Scientist: The target is an acylphosphatase from the Terrabacteria group, possibly just one domain of the protein, and the binder is a 91-residue minibinder.

Target sequence: MRYKVRFEGIVQGVGFRYEVYQIATQLKLTGWVRNEMDGSVLCEVQGTNKKIEYLINHLYQVPRFQIDSVIKEEIPIKNESSFRMAN

Starting binder: MTREEALAKMREALKKMEELQEASSEAVRSGRMTREAAEANIAEAKRIRRVFKAGAKVNPPMELIVRFTQALGATMSVLYRFLYGPGPYDD

Folding the sequences together gives this model.
Amino acid sequence: MRYKVRFEGIVQGVGFRYEVYQIATQLKLTGWVRNEMDGSVLCEVQGTNKKIEYLINHLYQVPRFQIDSVIKEEIPIKNESSFRMAN
Amino acid sequence: MTREEALAKMREALKKMEELQEASSEAVRSGRMTREAAEANIAEAKRIRRVFKAGAKVNPPMELIVRFTQALGATMSVLYRFLYGPGPYDD
Repeated sequence: MRYKVRFEGIVQGVGFRYEVYQIATQLKLTGWVRNEMDGSVLCEVQGTNKKIEYLINHLYQVPRFQIDSVIKEEIPIKNESSFRMAN
Repeated sequence: MTREEALAKMREALKKMEELQEASSEAVRSGRMTREAAEANIAEAKRIRRVFKAGAKVNPPMELIVRFTQALGATMSVLYRFLYGPGPYDD
């Protein structure tokens, strides 16, 4: 499965993209994560639903992150070999 | 609350956040920041954000959102770096 995921809250300036990148890489998920001008973080993540759910649940448990909402939309699979931090 | 009143509150919140950013940065740079003060400033930043976010329903100018986002992010980055040491806080 591949999802476009938007995280809203206090998620910029707090190491959020790096945490997504590290955990996604450890789980061998593919995709990317990017800061948006409106203060949200946008992510495309591909892998098993179990691993994607693990990633999102992990982010909720990091005390310095305040996640107000997560908006998830299924999108077509892409052929990628890694997870990267964009912008 | 009218759109004009909401925008005024958002601009006030932005000013407070930019002031908190400057005060936090100066306290860390000068060696005057304490853990208690840093935690209080994080809580204050969150309080200011709640006020700003309440006004966002009136479709504010994007410049206002961008400036607030930048001030909030910079404030959190400097405070978390102080509390927990170097890290990738500036996303």

Which site does the binder cover?

Colleague: It covers the target's strand residues Gly9 and Ile10, the loop from Gln12 to Gly15, and helix residues Arg17 and Tyr18. The site extends to Met37 through Gly39, and to Arg64 and Asp68. The binder presents its second and third helices and its tail loop. All structures and binding effects here are predictions, and none is a measurement.

Scientist: What happens with Lys46 to Val and Arg49 to Lys in the second helix, together with Pro88 to Gly in the tail?

Colleague: That variant is far inferior by the score. In the starting design, Lys46 lies against the target's Ile10, Arg49 touches Gly9 and Ile10 and forms a salt bridge with Asp68, and Pro88 rests on Tyr18. The variant has no reliable placement on the target, and no single edit can be blamed.

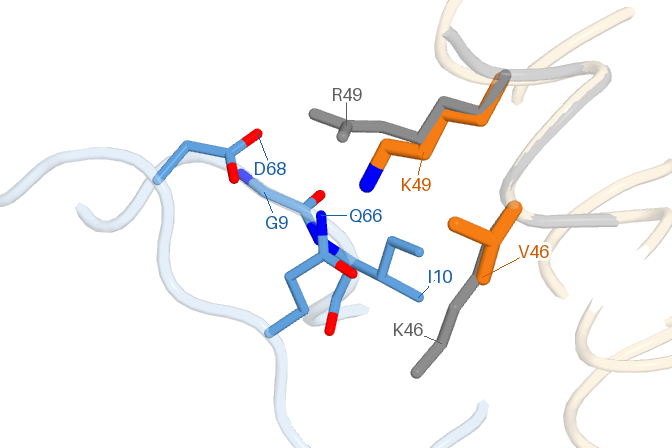
Arg49 to Lys and Lys46 to Val, laid onto the earlier pose near Gly9, Ile10, Gln66 and Asp68, with old side chains gray, new ones orange and target residues blue. These views use one predicted model apiece and draw its polar contacts as dashes; the description keeps to bonds found in a majority of the models.

Scientist: And Gln70 to Glu, in the third helix?

Colleague: The calculation strongly disfavors it. Gln70 has no lasting target contact, yet with Glu the binding arrangement becomes uncertain. The added negative charge may matter, but the contacts offer no explanation.

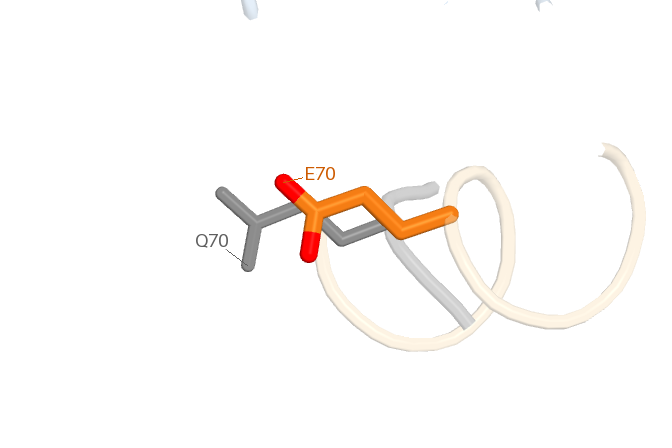
Gln70 to Glu, with no target residue near enough to be drawn.

Scientist: How about combining Lys53 to Leu, Val66 to Glu and Asp91 to Asn?

Colleague: This variant ranks lower. Leu53, in the second helix, loses the salt bridge that Lys makes with the target's Asp68. Glu66 touches the target's Met37, as Val does. At the tail's tip, Asn91 keeps a hydrogen bond to the target's Gly13 backbone but loses contact with Arg17. The lost bridge is a plausible cause, though the edits are not separated here.

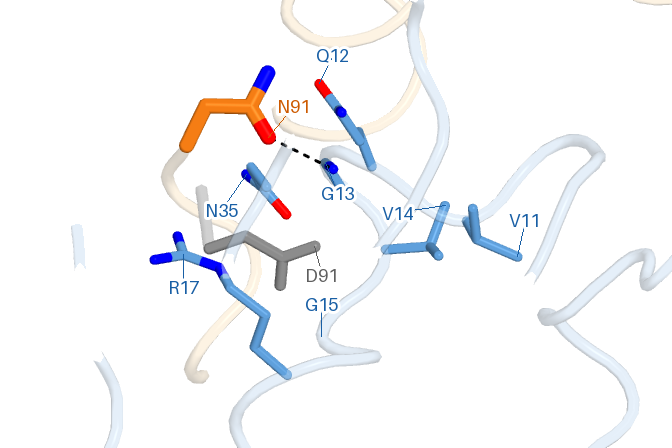
Asp91 to Asn beside the target's Val11 through Gly15, Arg17 and Asn35.

Scientist: What does Thr69 to Val do in the third helix?

Colleague: It is expected to reduce affinity sharply. Thr69 sits against the target's Gly39, while the Val variant has no dependable pose. Val is nearly the same shape but has a methyl in place of the hydroxyl, which suggests that polarity matters here.

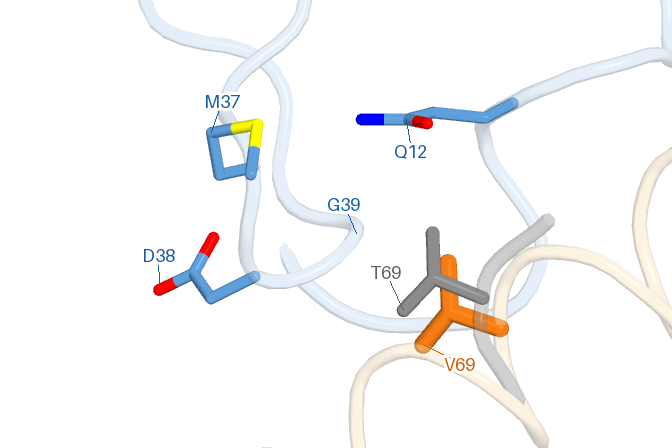
Thr69 to Val near the target's Gln12, Met37, Asp38 and Gly39.

Scientist: And Gly73 to Arg, one turn along?

Colleague: By the model, that is much less likely to bind. Gly73 just grazes the target's Gln12 and Gly13, and with Arg the complex cannot be placed with confidence. A long, charged side chain probably has too little room where the helix passes this loop.

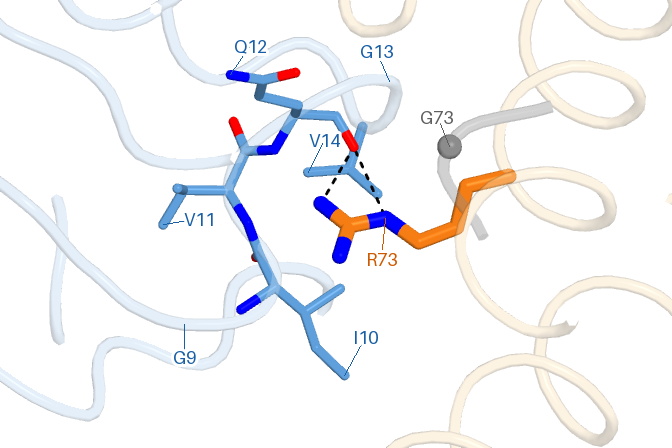
Gly73 to Arg beside the target's Gly9 through Val14.

Scientist: What about Lys53 to Gln?

Colleague: It is inferior by the score. The salt bridge to the target's Asp68 gives way to a faint contact. Gln is polar but neutral, so the positive charge seems to be what it lacks.

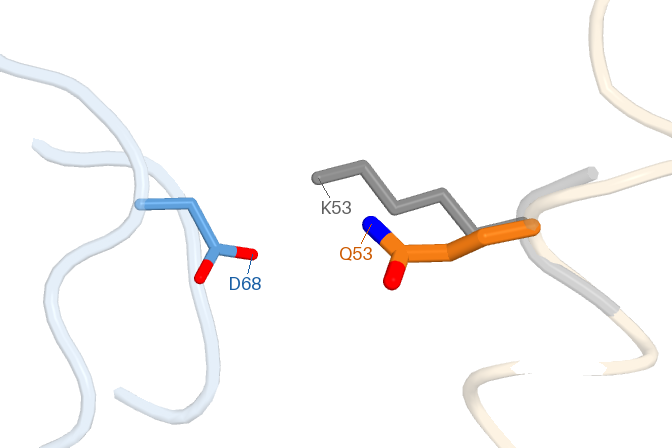
Lys53 to Gln beside the target's Asp68.

Scientist: How does Thr69 to Gln fare?

Colleague: The calculation favors it, and it becomes the current lead. Gln keeps the contact with the target's Gly39 and also reaches Asp38. A longer side chain that is still polar plausibly suits this acidic spot and its backbone groups.

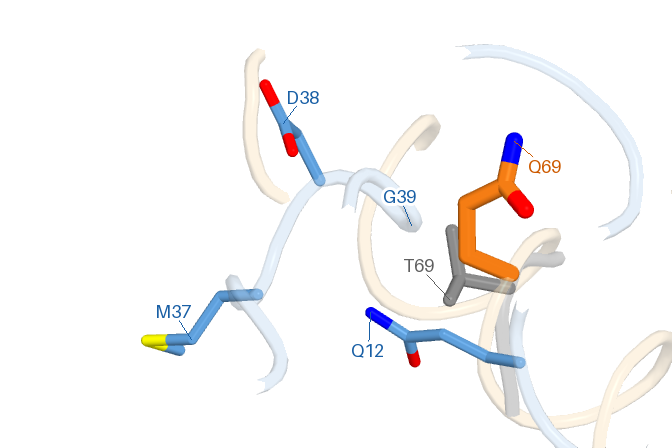
Thr69 to Gln near the target's Gln12, Met37, Asp38 and Gly39.

Scientist: From that lead, what does Lys46 to Met give?

Colleague: The variant ranks far lower. Both side chains lie against the target's Ile10, so the contacts don't account for the drop. Met offers a similar flexible chain without the charge, which hints that Lys contributes more than nonpolar surface.

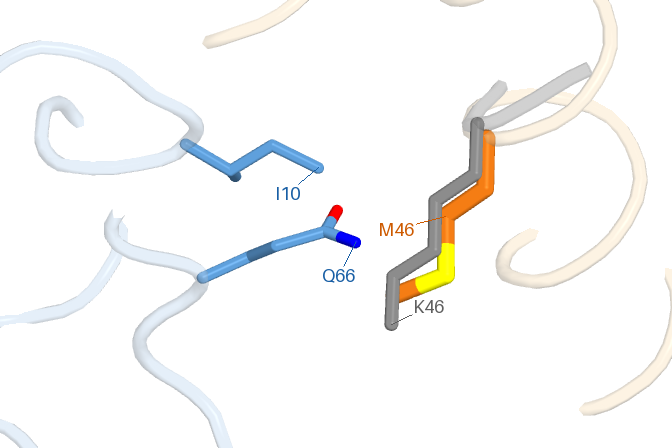
Lys46 to Met near the target's Ile10 and Gln66.

Scientist: Suppose Gln69 to Tyr, Met76 to Gln and Tyr89 to Thr come together.

Colleague: Predicted affinity falls steeply. In the current lead, Gln69 meets the target's Asp38 and Gly39, Met76 in the third helix covers Ile10 and Val14, and Tyr89 in the tail touches Val14 and Arg64. The variant has no trustworthy pose. Losing nonpolar cover over Val14 could contribute, as could the bulk of Tyr69, but their effects can't be told apart.

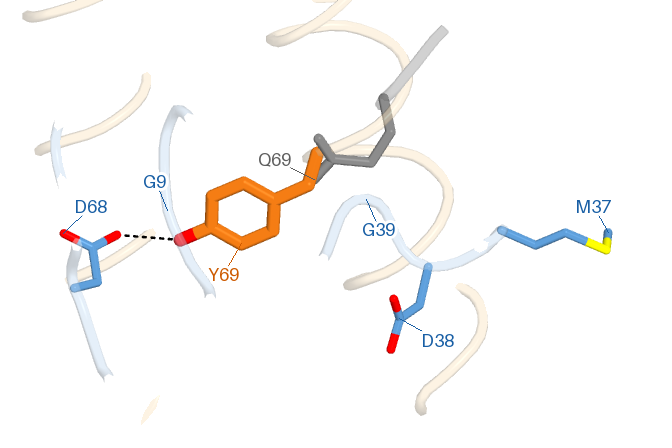
Gln69 to Tyr near the target's Gly9, Met37, Asp38, Gly39 and Asp68.

Scientist: And Gln69 to His?

Colleague: It is about level with the current lead, which stays. His keeps the contacts with the target's Asp38 and Gly39 and adds a hydrogen bond to the Asp38 backbone. An extra bond need not bring a net gain, perhaps because it replaces bonds to water.

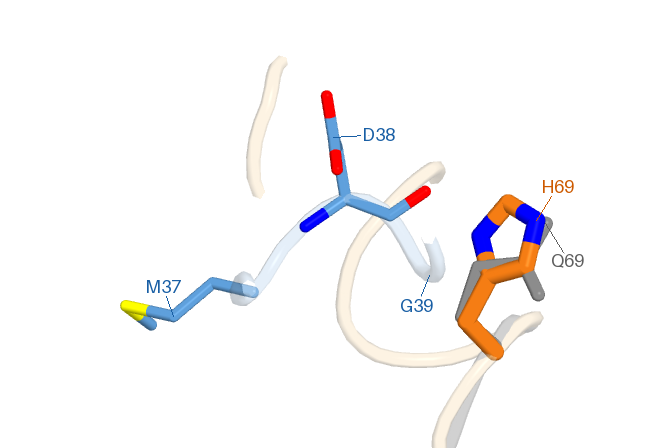
Gln69 to His beside the target's Met37, Asp38 and Gly39.

Scientist: What comes of Lys53 to Ser?

Colleague: The model makes it less likely to bind. Ser is short and neutral, and it has no steady contact where Lys pairs with the target's Asp68. As with Gln, the loss points to the value of that salt bridge.

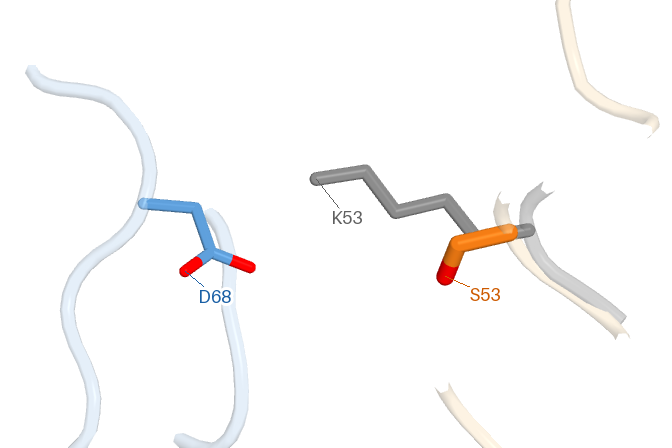
Lys53 to Ser near the target's Asp68.

Scientist: What about Asp91 to Asn alone?

Colleague: The ranking hardly moves, and the edit is not kept. In the current lead, Asp91 touches the target's Gln12, hydrogen-bonds to the Gly13 backbone and forms a salt bridge with Arg17. Asn only brushes those residues and Asn35. Meanwhile, the binder's Pro88 gains a backbone-to-backbone hydrogen bond with the target's Gly15, which may compensate.

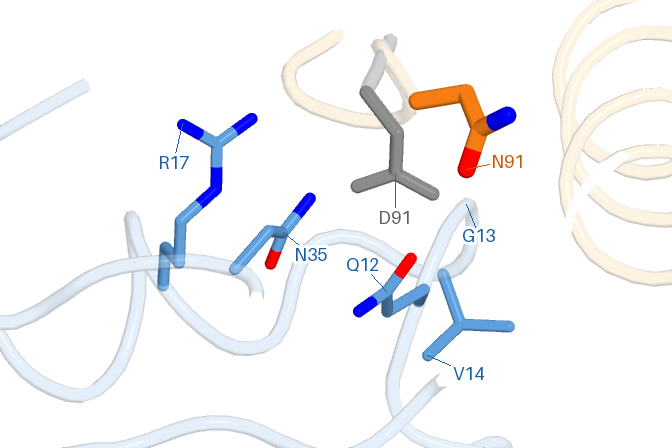
Asp91 to Asn near the target's Gln12, Gly13, Val14, Arg17 and Asn35.

Scientist: How does Gly73 to Ala compare?

Colleague: It is superior by the score and joins Gln69 in the current lead. Where Gly skims the target's Gln12 and Gly13, Ala settles against Gln12. Its methyl seems to fill a small gap, and Ala also generally stabilizes a helix better than Gly does.

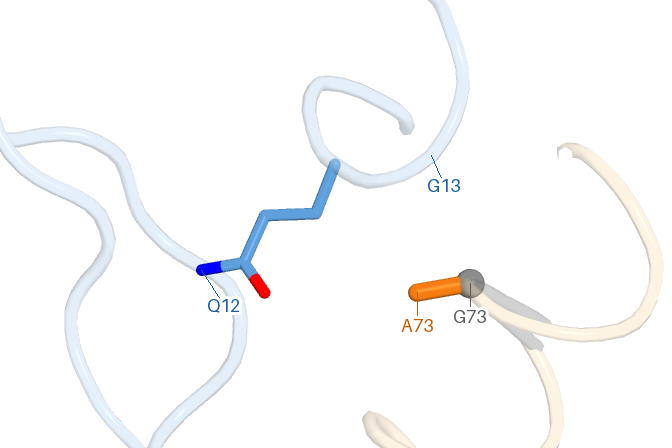
Gly73 to Ala beside the target's Gln12 and Gly13.

Scientist: And Asp91 to Asn with Ala73 in place?

Colleague: Again the calculation shows no real preference, so Asp stays. Here Asp91 has a salt bridge with the target's Arg17 and a hydrogen bond from its own backbone to Asn35. Asn makes only glancing contacts, while the bond between the binder's Pro88 and the target's Gly15 reappears. The tail appears to have two comparable ways to sit.

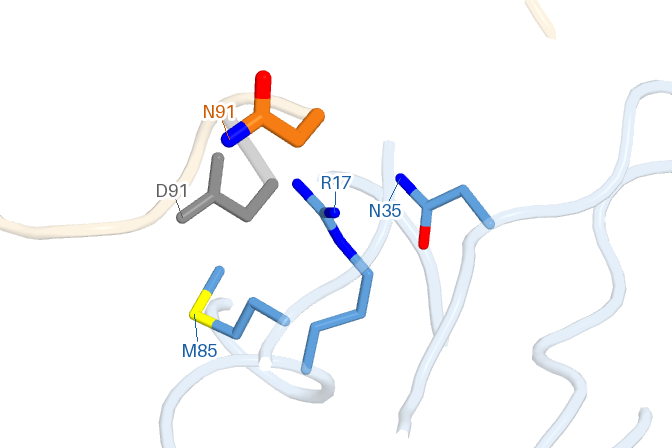
Asp91 to Asn near the target's Arg17, Asn35 and Met85.

Scientist: What does Ala74 to Glu change, in the third helix?

Colleague: Expected affinity is essentially unchanged, and the lead keeps Ala. Neither side chain has a persistent target contact. Given the result for Glu70, the cost of a negative charge on this helix seems to depend on its position.

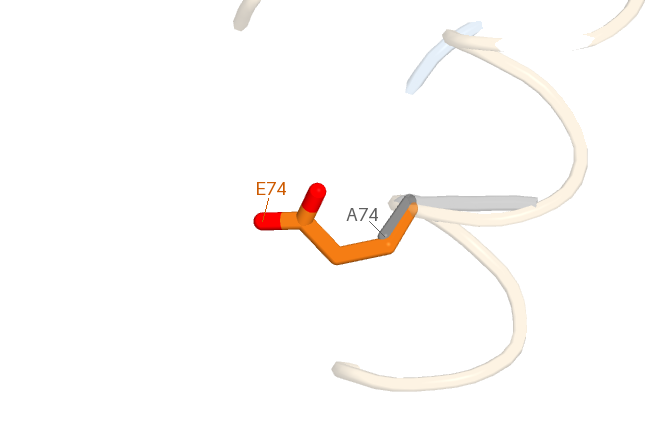
Ala74 to Glu, with no target residue close enough to appear.

Scientist: And Ala73 to Leu?

Colleague: That ranks lower. Leu touches the target's Gly13 as well as Gln12, but the binder's Ser77, a turn away, stops nestling against Gly13. The larger side chain probably props the helix away from the loop. With Gly, Ala and Arg for comparison, the space looks about right for a methyl.

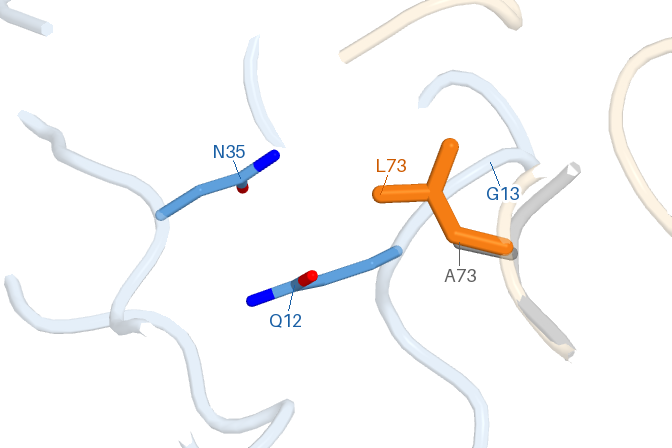
Ala73 to Leu near the target's Gln12, Gly13 and Asn35.

Scientist: How about Gln69 to Asn?

Colleague: By the model it is about as likely to bind, so Gln remains. Asn retains the contacts with the target's Asp38 and Gly39 and, like His, adds a hydrogen bond to the Asp38 backbone. Several polar shapes appear to serve here.

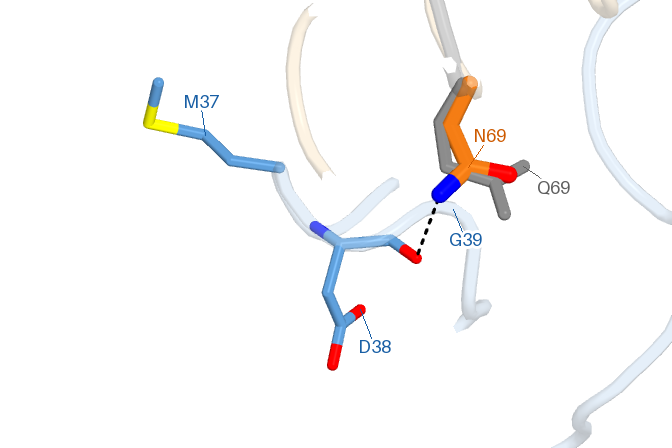
Gln69 to Asn beside the target's Met37, Asp38 and Gly39.

Scientist: What happens with Tyr89 to Phe?

Colleague: The score barely distinguishes them, and Tyr is retained. Phe still lies against the target's Val14 and Arg64, and it also touches Gly15. This suggests that the ring supplies the useful contact and the hydroxyl adds little.

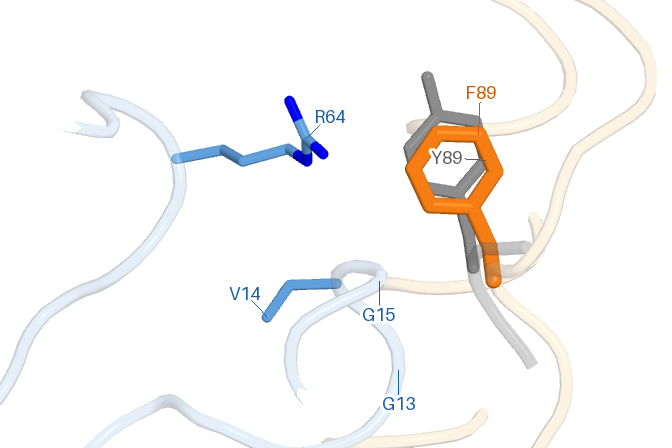
Tyr89 to Phe near the target's Gly13, Val14, Gly15 and Arg64.

Scientist: What about Glu22 to Ala in the first helix, with Arg49 to Tyr and Gln69 to Thr?

Colleague: The calculation favors that variant, making it the current lead. Residue 22 has no steady target contact in either form. Tyr49 keeps Arg's contacts with the target's Gly9 and Ile10, and trades the salt bridge to Asp68 for a hydrogen bond and close contact. Thr69 touches the target's Gly39 but gives up Asp38. Elsewhere, the binder's Lys53 now presses against Asp68 and its Leu72 against Ile10. The ring may help the helices seat more snugly, but none of these edits is isolated in this lead.

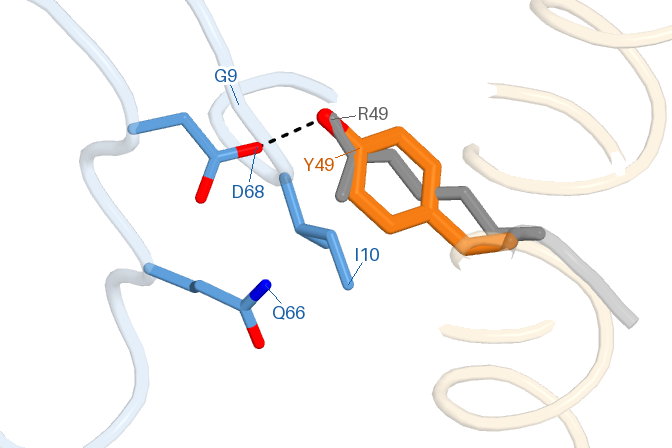
Arg49 to Tyr near the target's Gly9, Ile10, Gln66 and Asp68.

Scientist: Where does that leave the design?

Colleague: That variant is the best overall. It ranks far higher than the start, with a confidently predicted interface. It carries Glu22 to Ala, Arg49 to Tyr and Gly73 to Ala, while position 69 is back to its original Thr.

Final binder: MTREEALAKMREALKKMEELQAASSEAVRSGRMTREAAEANIAEAKRIYRVFKAGAKVNPPMELIVRFTQALAATMSVLYRFLYGPGPYDD

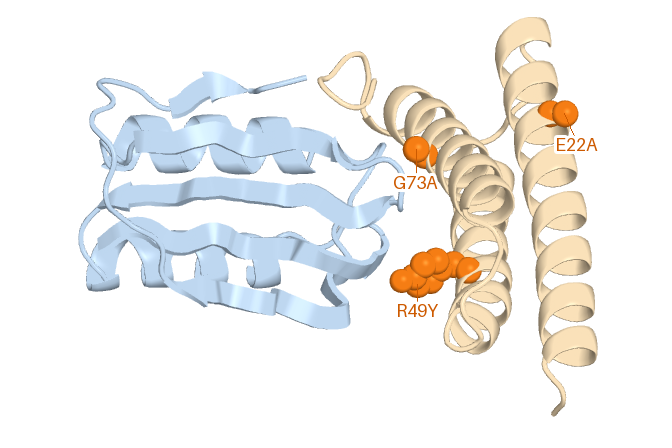
The whole final complex, with the target pale blue, the binder pale orange and side chains that differ from the start as orange spheres.

Scientist: So what does this target want from a binder?

Colleague: The predictions favor a design that covers the target's Ile10 and Val14 and supplies polar partners for Asp68. On the binder's second helix, that means Lys46 beside Ile10 and a positive Lys53 paired with Asp68. Tyr49 touches both, though its support comes only from a combined variant.

On the third helix, they favor a small Ala73 against the target's Gln12, leaving Ser77 close to Gly13, where the two backbones share a hydrogen bond. Position 69 suits a polar side chain: Gln, His and Asn are comparable, and Thr serves in the best design. Leu72, Met76 and Tyr80 provide the nonpolar cover, and Ile65 and Val66 meet the target's Asp38 and Met37, though none of these five is tested alone. In the tail, either Tyr or Phe at 89 fits against the target's Val14 and Arg64, and position 91 accepts Asp or Asn.

The predictions argue against Met at binder position 46, neutral replacements at 53, Val at 69, Glu at 70, and bulky side chains such as Leu or Arg at 73.